Refining a nanobody against a Marinobacter antirestriction protein

The starting design was a nanobody of 118 residues, set against an antirestriction protein from Marinobacter with all three CDR loops and part of its framework in contact. The structures and changes in binding described here all came from computation, with nothing measured.

Target, possibly one domain of the protein: MSATAPCLSSAPASVFKFRKAAFPDYLSAYRAEIEQTVFSVMAEWQPQFRGAQWLYLATNSAGFFMEPVINERLKLFNPRNLVAVRADATTAGMALSLVAFTRLGCFTGDPVFYTAYNRLWLDAMDSANANDIKRLIA

Starting nanobody: QVQLQESGGGLVQAGGSLRLSCAASGTTSSIVWMGWYRQAPGKERELVAGINIRGITTYADSVKSRFTISRDNAKNTVYLQMNSLKPEDTAVYYCAAADSSDDFTLYWGQGTQVTVSS

The two are predicted to dock like this:
């Protein structure tokens, strides 16, 4: 995919592909905690969310995130920083997962969450929605 | 449109308590979050506490354990119980409400002064 055709980029596509994956082995001891934390952050940012199926996705930099299966963009509001965005599933999933890794890193003290955060951060910042992710998680 | 009416501010000695109230009126059916921010002279406005329609609360670290936010859904009113007040809590306290009907729109109250004397 080339980013050198500006007159054809009225609807820019995602730069990276993300692929469905198994829940990663290196995080497996914390699977329940990661899922519960992602769901908790979602309930904070969008209390009207009715739930969804969730996908596990792997990124090119060996990152991991959970993505909700949704048909329309999510309206998200983070009251800690007053940021409101309308996010697609990938933006929401990456932002939620980064916050979950931050919270679990602080709560557990386990450096595995620093690794998880940094791997996901690399690909989140290469995505088309990097600015919305940065704003949400700041 | 949403209007926010604050009450309960005032002067109190350190160690004392105050209870702030904020009532929402107007078109309130899409309000999903209400909370309190504060601004002291020369400082930026900061989150104090908030509560959403699911009852999930958020607190600034500096007020955790001393302040309690609660909501009366029947009255569209939130309360901030402020205990063990310190001079550092002196600020104008603003009620805010988030409306989810489009992209989240924030409505703000006019603010109420809280002054904690030593």
């Amino acid at each position: 995919m080339s980013a050198t055709a500006p007159c054809l980029s009225s609807a820019p596509a995602s730069v990276f592909k993300f692929r469905k994956a198994a829940f990663p082995d290196y995080l497996s001891a914390y699977r329940a905690e990661i899922e519960q934390t992602v769901f908790s952050v979602m309930a904070e940012w969008q209390p009207q969310f009715r739930g969804a199926q969730w996908l596990y996705l792997a990124t090119n930099s060996a990152g991991f995130f959970m993505e909700p299966v949704i048909n329309e963009r999510l309206k998200l509001f983070n009251p800690r920083n007053l940021v409101a965005v309308r996010a697609d599933a990938t933006t929401a999933g990456m932002a939620l997962s980064l916050v979950a890794f931050t919270r679990l890193g602080c709560f557990t003290g386990d450096p595995v969450f620093y690794t998880a955060y940094n791997r996901l951060w690399l690909d989140a910042m290469d995505s088309a929605n990097a600015n919305d992710i940065k704003r949400l998680i700041a | 449109q949403v209007q926010l009416q604050e009450s309960g501010g005032g002067l109190v000695q350190a160690g004392g308590s105050l209870r702030l109230s904020c009532a929402a009126s107007g078109t309130t059916s899409s309000i999903v979050w209400m909370g309190w921010y504060r601004q002291a002279p020369g400082k930026e406005r900061e989150l104090v506490a908030g509560i959403n329609i699911r009852g999930i609360t958020t607190y600034a670290d500096s007020v955790k354990s001393r302040f309690t936010i609660s909501r009366d859904n029947a009255k569209n009113t939130v309360y901030l119980q402020m205990n063990s007040l310190k001079p550092e809590d002196t600020a104008v306290y603003y009620c805010a409400a988030a409306d989810s009907s489009d992209d989240f729109t924030l409505y703000w109250g006019q603010g109420t002064q809280v002054t904690v004397s030593s």

Positions are numbered sequentially along each chain, without an antibody numbering scheme. The binder's CDR2 lay against a helix end and loop spanning the target's A43 to P47. CDR1 touched the target's P47, Q48, F77 and P79, and framework residues met its P79, R80 and L82. CDR3 covered the strands carrying the target's K75, F77, A84 and R86. Each variant was made from the best design so far, the incumbent, and compared with it.

The first variant changed D to E at position 103 and F to L at position 104, and predicted binding was sharply reduced. In CDR3, D103 had formed a salt bridge with the target's R86, while F104 lay against its K75, L76, F77 and A84. The variant had no reliable docked structure, so it was unclear whether the longer acid or the missing ring mattered more.

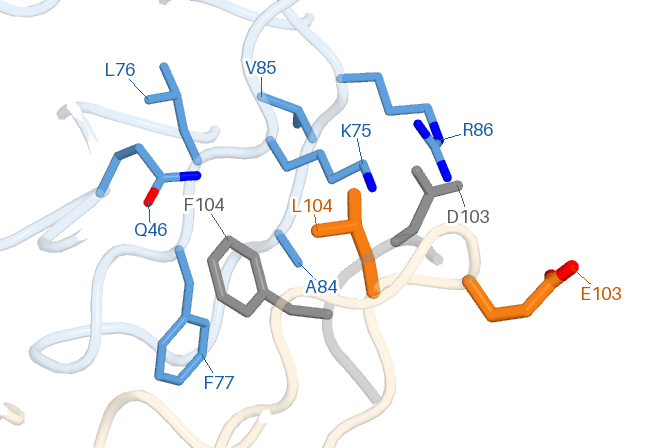
D to E at position 103 and F to L at position 104 near the target's K75, F77 and R86, with old side chains gray, new ones orange and target residues blue. These views use one predicted model apiece and draw its polar contacts as dashes; the text counts only contacts that most of the models share.

Changing R to Y at position 54, in CDR2, greatly reduced predicted binding. The arginine had rested on the target's A43 and P47, whereas the tyrosine met Q48 and R50. The binder's I53 and T58 also lost their packing, and D103 its salt bridge, suggesting that the rigid ring disturbed how the whole nanobody sat.

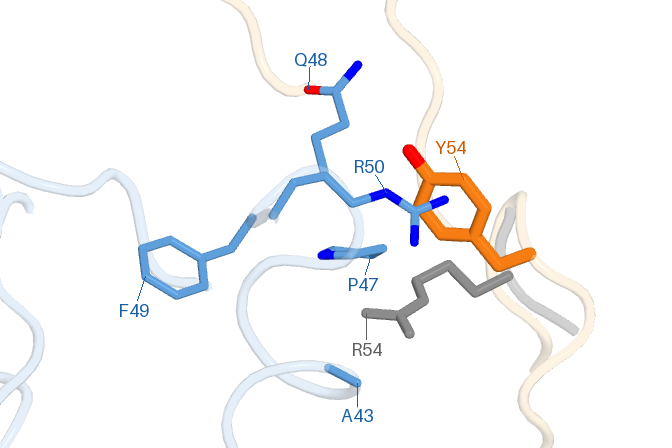
R to Y at position 54, with the target's A43, P47, Q48 and R50.

With F to K at position 104, predicted binding was severely reduced. No dependable binding arrangement emerged. Lysine probably suited the site poorly because it put a positive charge on a largely nonpolar patch beside the target's own K75.

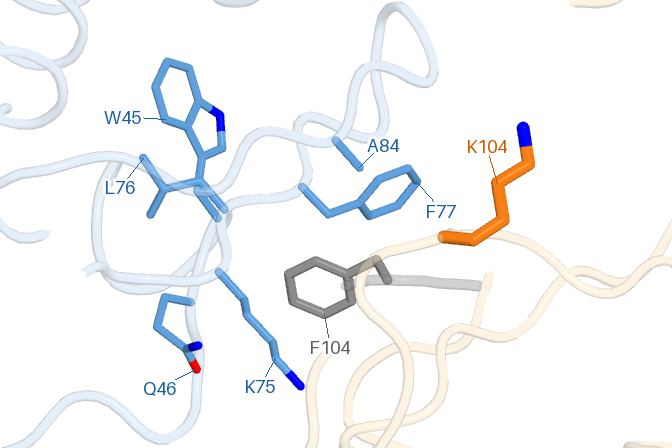
F to K at position 104, with the target's K75, L76, F77 and A84.

Pairing N to V at position 52 with F to Y at position 104 left predicted binding much reduced. The model could not place this variant with confidence. In CDR2, N52 had hydrogen bonded to the backbone of the target's A43, which a valine side chain cannot do, and tyrosine added a hydroxyl that may have been hard to accommodate. Either could have been responsible.

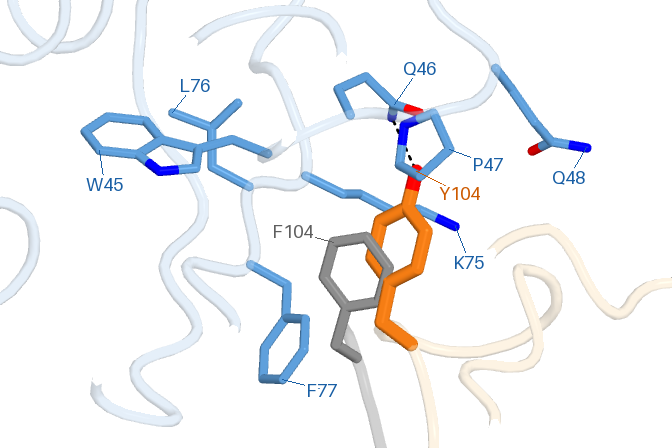
F to Y at position 104, with the target's Q46, K75 and F77.

Two CDR3 mutations, A to L at position 98 and L to E at position 106, reduced predicted binding. L98 touched the target's F77, as the alanine had. L106 had covered the target's F77 and L82, but glutamate only grazed them. Putting a charge beside two hydrophobic side chains seemed the likelier cost, though it was not tested alone.

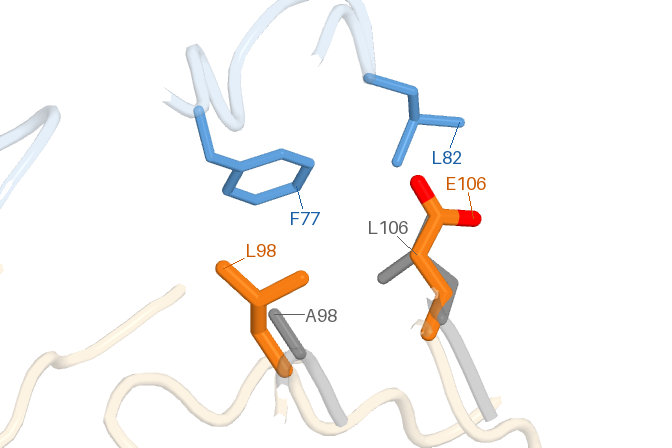
A to L at position 98 and L to E at position 106, with the target's F77 and L82.

Next came Y to R at position 59 and S to D at position 100, which improved predicted binding. Position 59, in CDR2, only brushed the target's R80 with either side chain. In CDR3, D100 gave up the serine's hydrogen bond to the target's Q48, kept the backbone hydrogen bond to K75, and added a salt bridge with that lysine. The charge pairing was a plausible explanation, although the mutations were not separated. Both were carried forward in the new incumbent.

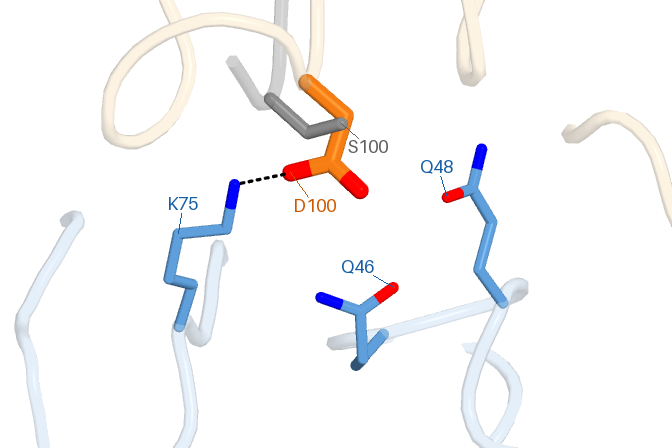
S to D at position 100, with the target's Q46, Q48 and K75.

Predicted binding was heavily reduced by W to I at position 33 together with F to T at position 104. W33, in CDR1, had lain against the target's F77 and P79, so the pair removed aromatic rings from around F77. The small, branched replacements probably covered too little surface, but the variant's placement was too uncertain to show this.

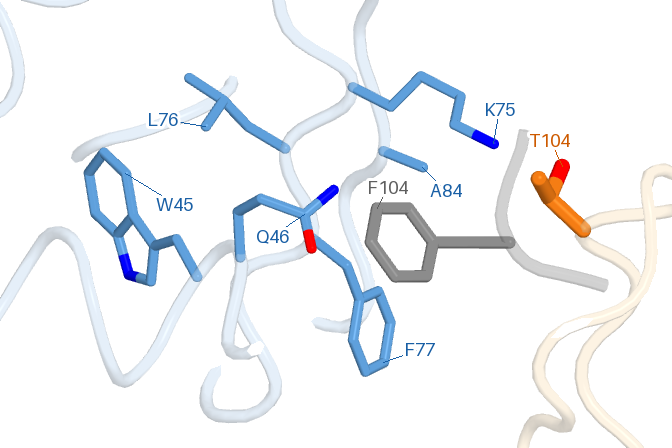
F to T at position 104, with the variant laid onto the earlier design's pose beside the target's K75, F77 and A84.

A variant with V to I at position 32 and I to E at position 56 had reduced predicted binding. In CDR1, V32 had nestled against the target's P47 and Q48, which isoleucine scarcely reached. In CDR2, E56 largely lost the isoleucine's contact with the target's A43, and the nearby acidic E44 may have repelled it. The binder's N52 also lost its hydrogen bond, while D102 gained a backbone hydrogen bond to the target's R86.

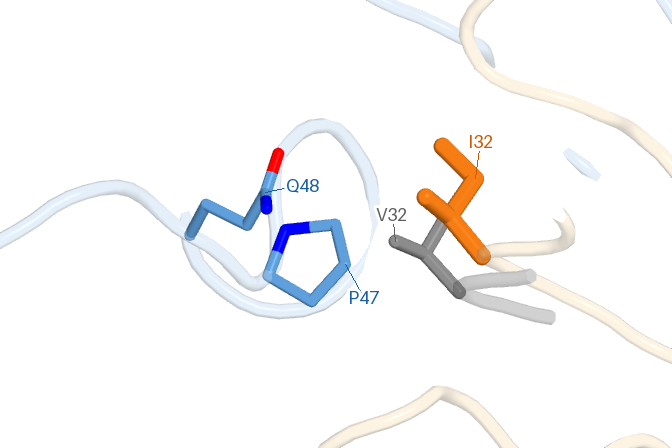
V to I at position 32, with the target's P47 and Q48.

Introducing N to Q at position 52 and I to Q at position 53 reduced predicted binding. Q52 preserved the hydrogen bond to the target's A43 and the contact with P47. Q53, however, barely met the target's Q48, where isoleucine had fitted against both P47 and Q48. The binder's R54, I56 and T58 lost contacts too, though D102 gained one with the target's R86. The longer, polar side chains appeared to loosen CDR2.

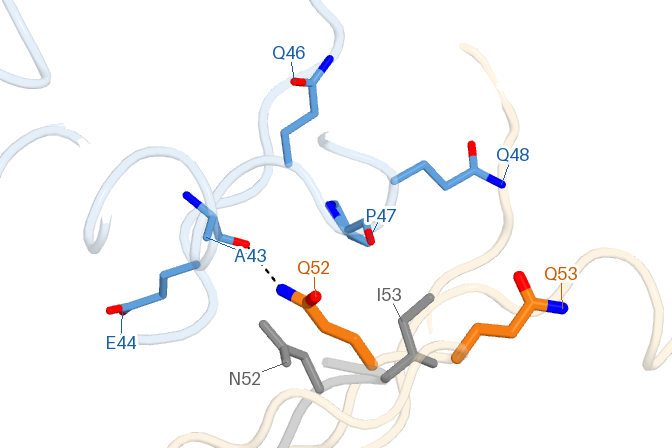
N to Q at position 52 and I to Q at position 53, with the target's A43, P47 and Q48.

When R to F at position 54 was combined with D to S at position 100, predicted binding was greatly reduced. Like tyrosine before it, F54 left the target's P47 for Q48 and R50, and serine could not keep the salt bridge to K75. The binder's W33, L47 and T58 found new contacts, but I53 came off the target's P47, T58 off R80 and A98 off F77. The repeated shift suggested that an aromatic ring at position 54 pulled the loop out of place.

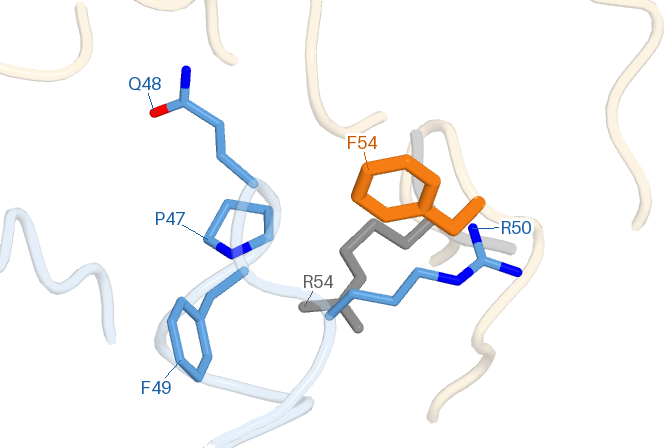
R to F at position 54, with the old binder laid onto the new pose beside the target's P47, Q48 and R50.

The mutations V to Q at position 32 and D to N at position 100 reduced predicted binding. Glutamine only skimmed the target's Q46 and P47, losing valine's snug contact. Asparagine, shaped like aspartate but uncharged, kept the backbone hydrogen bond to the target's K75 without the salt bridge. This fitted a role for the charge, though position 32 could also have explained the loss.

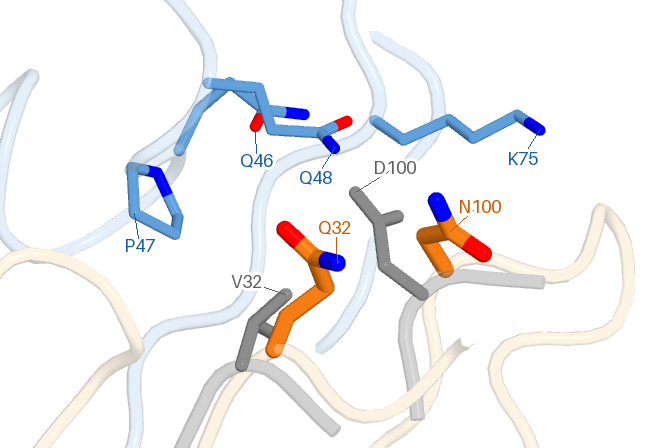
V to Q at position 32 and D to N at position 100, with the target's P47, Q48 and K75.

For N to W at position 52 with F to W at position 104, predicted binding was strongly reduced. W52 touched the target's P47 and F77 but lost the hydrogen bond to A43, and the binder's I53, R54 and I56 all lost packing. W104 retained the target's K75, F77 and A84 but missed L76. The extra bulk may have propped the surfaces apart.

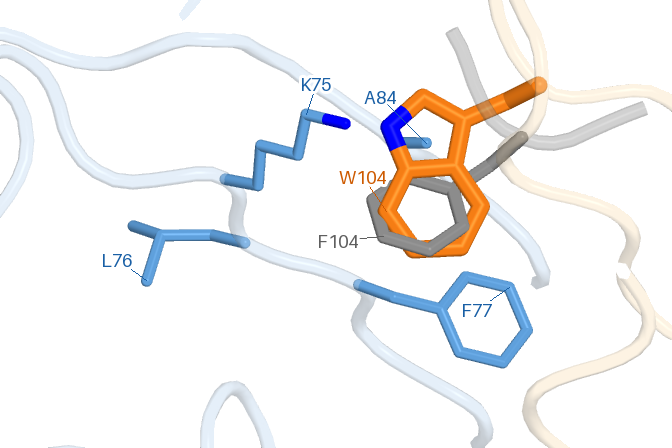
F to W at position 104, with the old binder laid onto the new pose beside the target's K75, L76, F77 and A84.

On its own, F to I at position 104 reduced predicted binding. Isoleucine still met the target's K75, F77 and A84, but not L76, and the binder's L47 slipped off the target's R80. The loss was smaller than with lysine, suggesting that a nonpolar side chain did part of the job while phenylalanine's flat ring filled the site better.

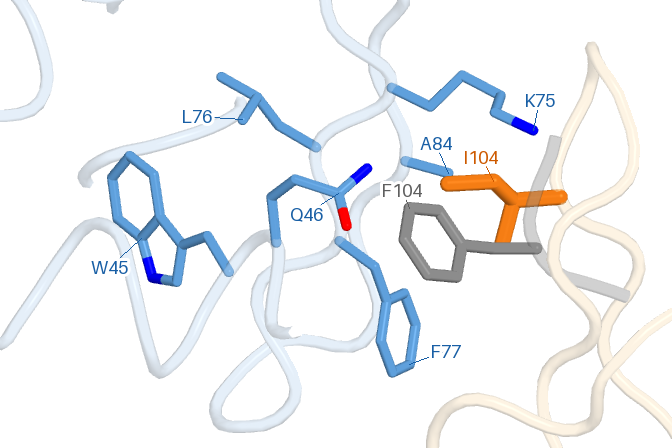
F to I at position 104, with the target's K75, L76, F77 and A84.

Predicted binding was reduced after I to A at position 56 and R to Q at position 59. Alanine made no lasting contact where isoleucine had touched the target's A43, and position 59 remained at the fringe of the target's R80. The binder's I53, R54 and T58 lost packing as well, so I56 may have helped to seat the whole loop.

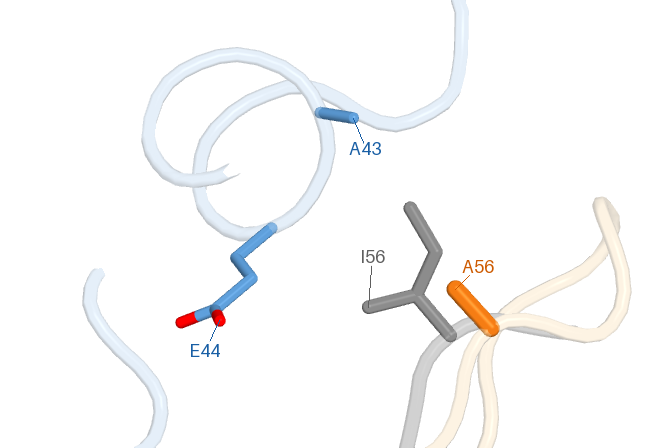
I to A at position 56, with the target's A43 and E44.

Combining R to M at position 54 with F to N at position 104 drastically reduced predicted binding. The complex was too uncertain for new contacts to be read. A small polar amide seemed a poor substitute for the ring against the target's L76, F77 and A84, while the effect of methionine in place of the arginine on the target's P47 remained unknown.

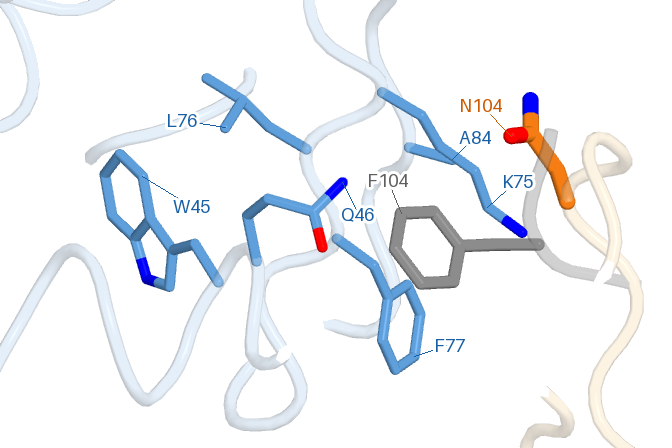
F to N at position 104, with the target's K75, L76, F77 and A84.

With S to V at position 101 and L to V at position 106, predicted binding was essentially unchanged. In CDR3, S101 had hardly touched the target's K75, and valine made no consistent contact. V106 rested on the target's F77 where leucine had rested on L82, apparently trading one hydrophobic contact for another. The incumbent stayed.

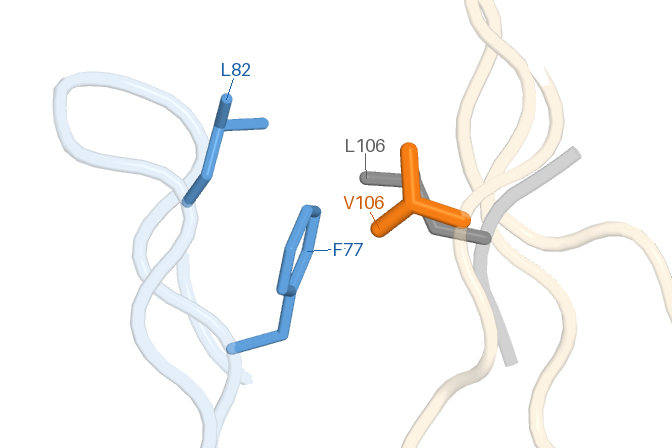
L to V at position 106, with the target's F77 and L82.

The single mutation W to Y at position 33 improved predicted binding. Tyrosine lay against the target's F77 and P79 just as tryptophan had, and the binder's D102 gained a backbone hydrogen bond to the target's R86. The smaller ring may have let CDR3 settle closer, though the local contacts did not explain the gain. This variant became the incumbent.

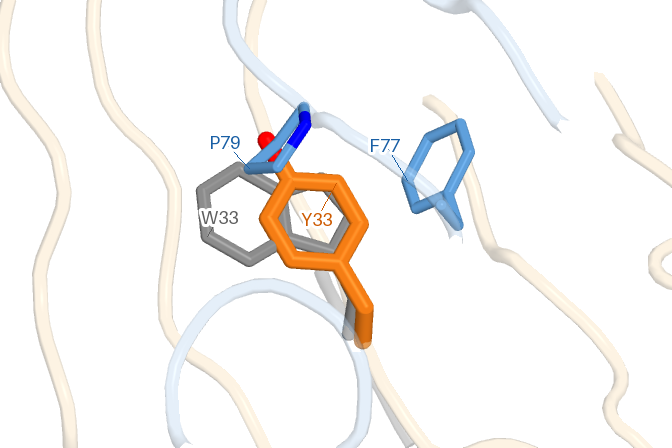
W to Y at position 33, with the target's F77 and P79.

Changing S to N at position 30 along with A to F at position 98 improved predicted binding. Position 30, in CDR1, stayed clear of the target. F98 kept the contact with the target's F77 and extended to A84, plausibly covering more of the nonpolar patch, though neither mutation was tested alone. The binder's N52 and R54 gained hydrogen bonds to the target backbone at E44 and F49, respectively, and R54 also met A43. Meanwhile V32 lost its packing and D100 its salt bridge. Both mutations were kept.

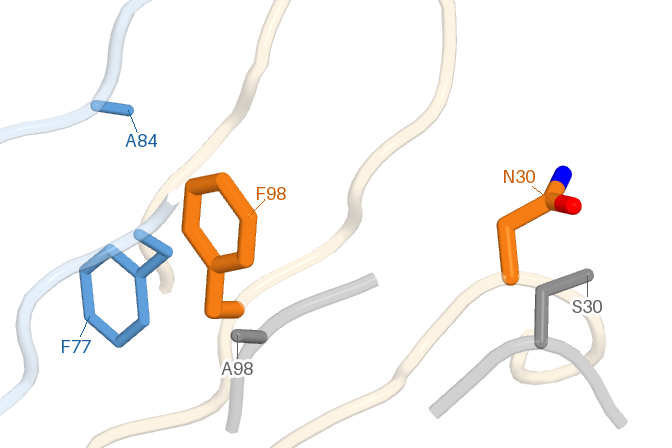
S to N at position 30 and A to F at position 98, with the target's F77 and A84.

That variant was the best overall, with a confidently modelled interface and predicted binding greatly improved over the start. It carried N30, Y33, R59, F98 and D100.

Final nanobody: QVQLQESGGGLVQAGGSLRLSCAASGTTSNIVYMGWYRQAPGKERELVAGINIRGITTRADSVKSRFTISRDNAKNTVYLQMNSLKPEDTAVYYCAAFDDSDDFTLYWGQGTQVTVSS

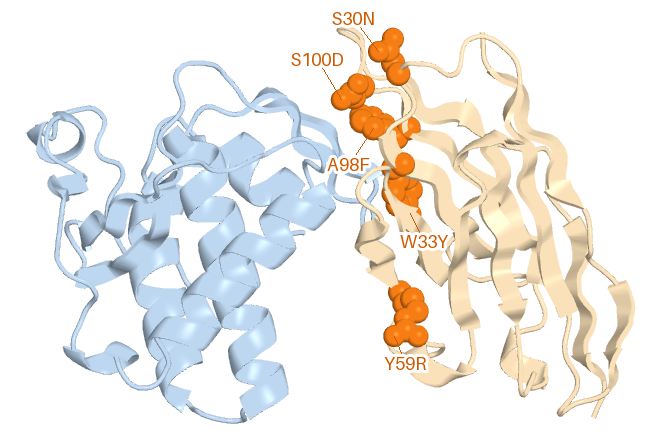
The final complex, with the target pale blue, the binder pale orange and side chains that differ from the start as orange spheres.

The predictions favored aromatic cover for the target's F77, P79 and A84, supplied by the binder's Y33, F98 and F104. Every variant that replaced F104 fared worse, including those with lysine or isoleucine as the only mutation. Around the target's L82, the favored designs kept the binder's Y37, W108 and a nonpolar residue at position 106, where valine appeared tolerable and glutamate did not.

The predictions also favored acidic CDR3 residues near the target's K75 and R86. The exact partners shifted: in the final model, the binder's D102 formed salt bridges to both, while D100 held K75 through its backbone and by packing.

Along the target's A43 to P47, the favored binder kept N52 for hydrogen bonds to the backbone, I53 and I56 for nonpolar contact, and R54, even though it sat near the like charge of the target's R50. Designs with an aromatic ring at position 54 were disfavored. So were those with a bulky residue at 52 or polar residues at 53 and 56, although that evidence came from paired mutations.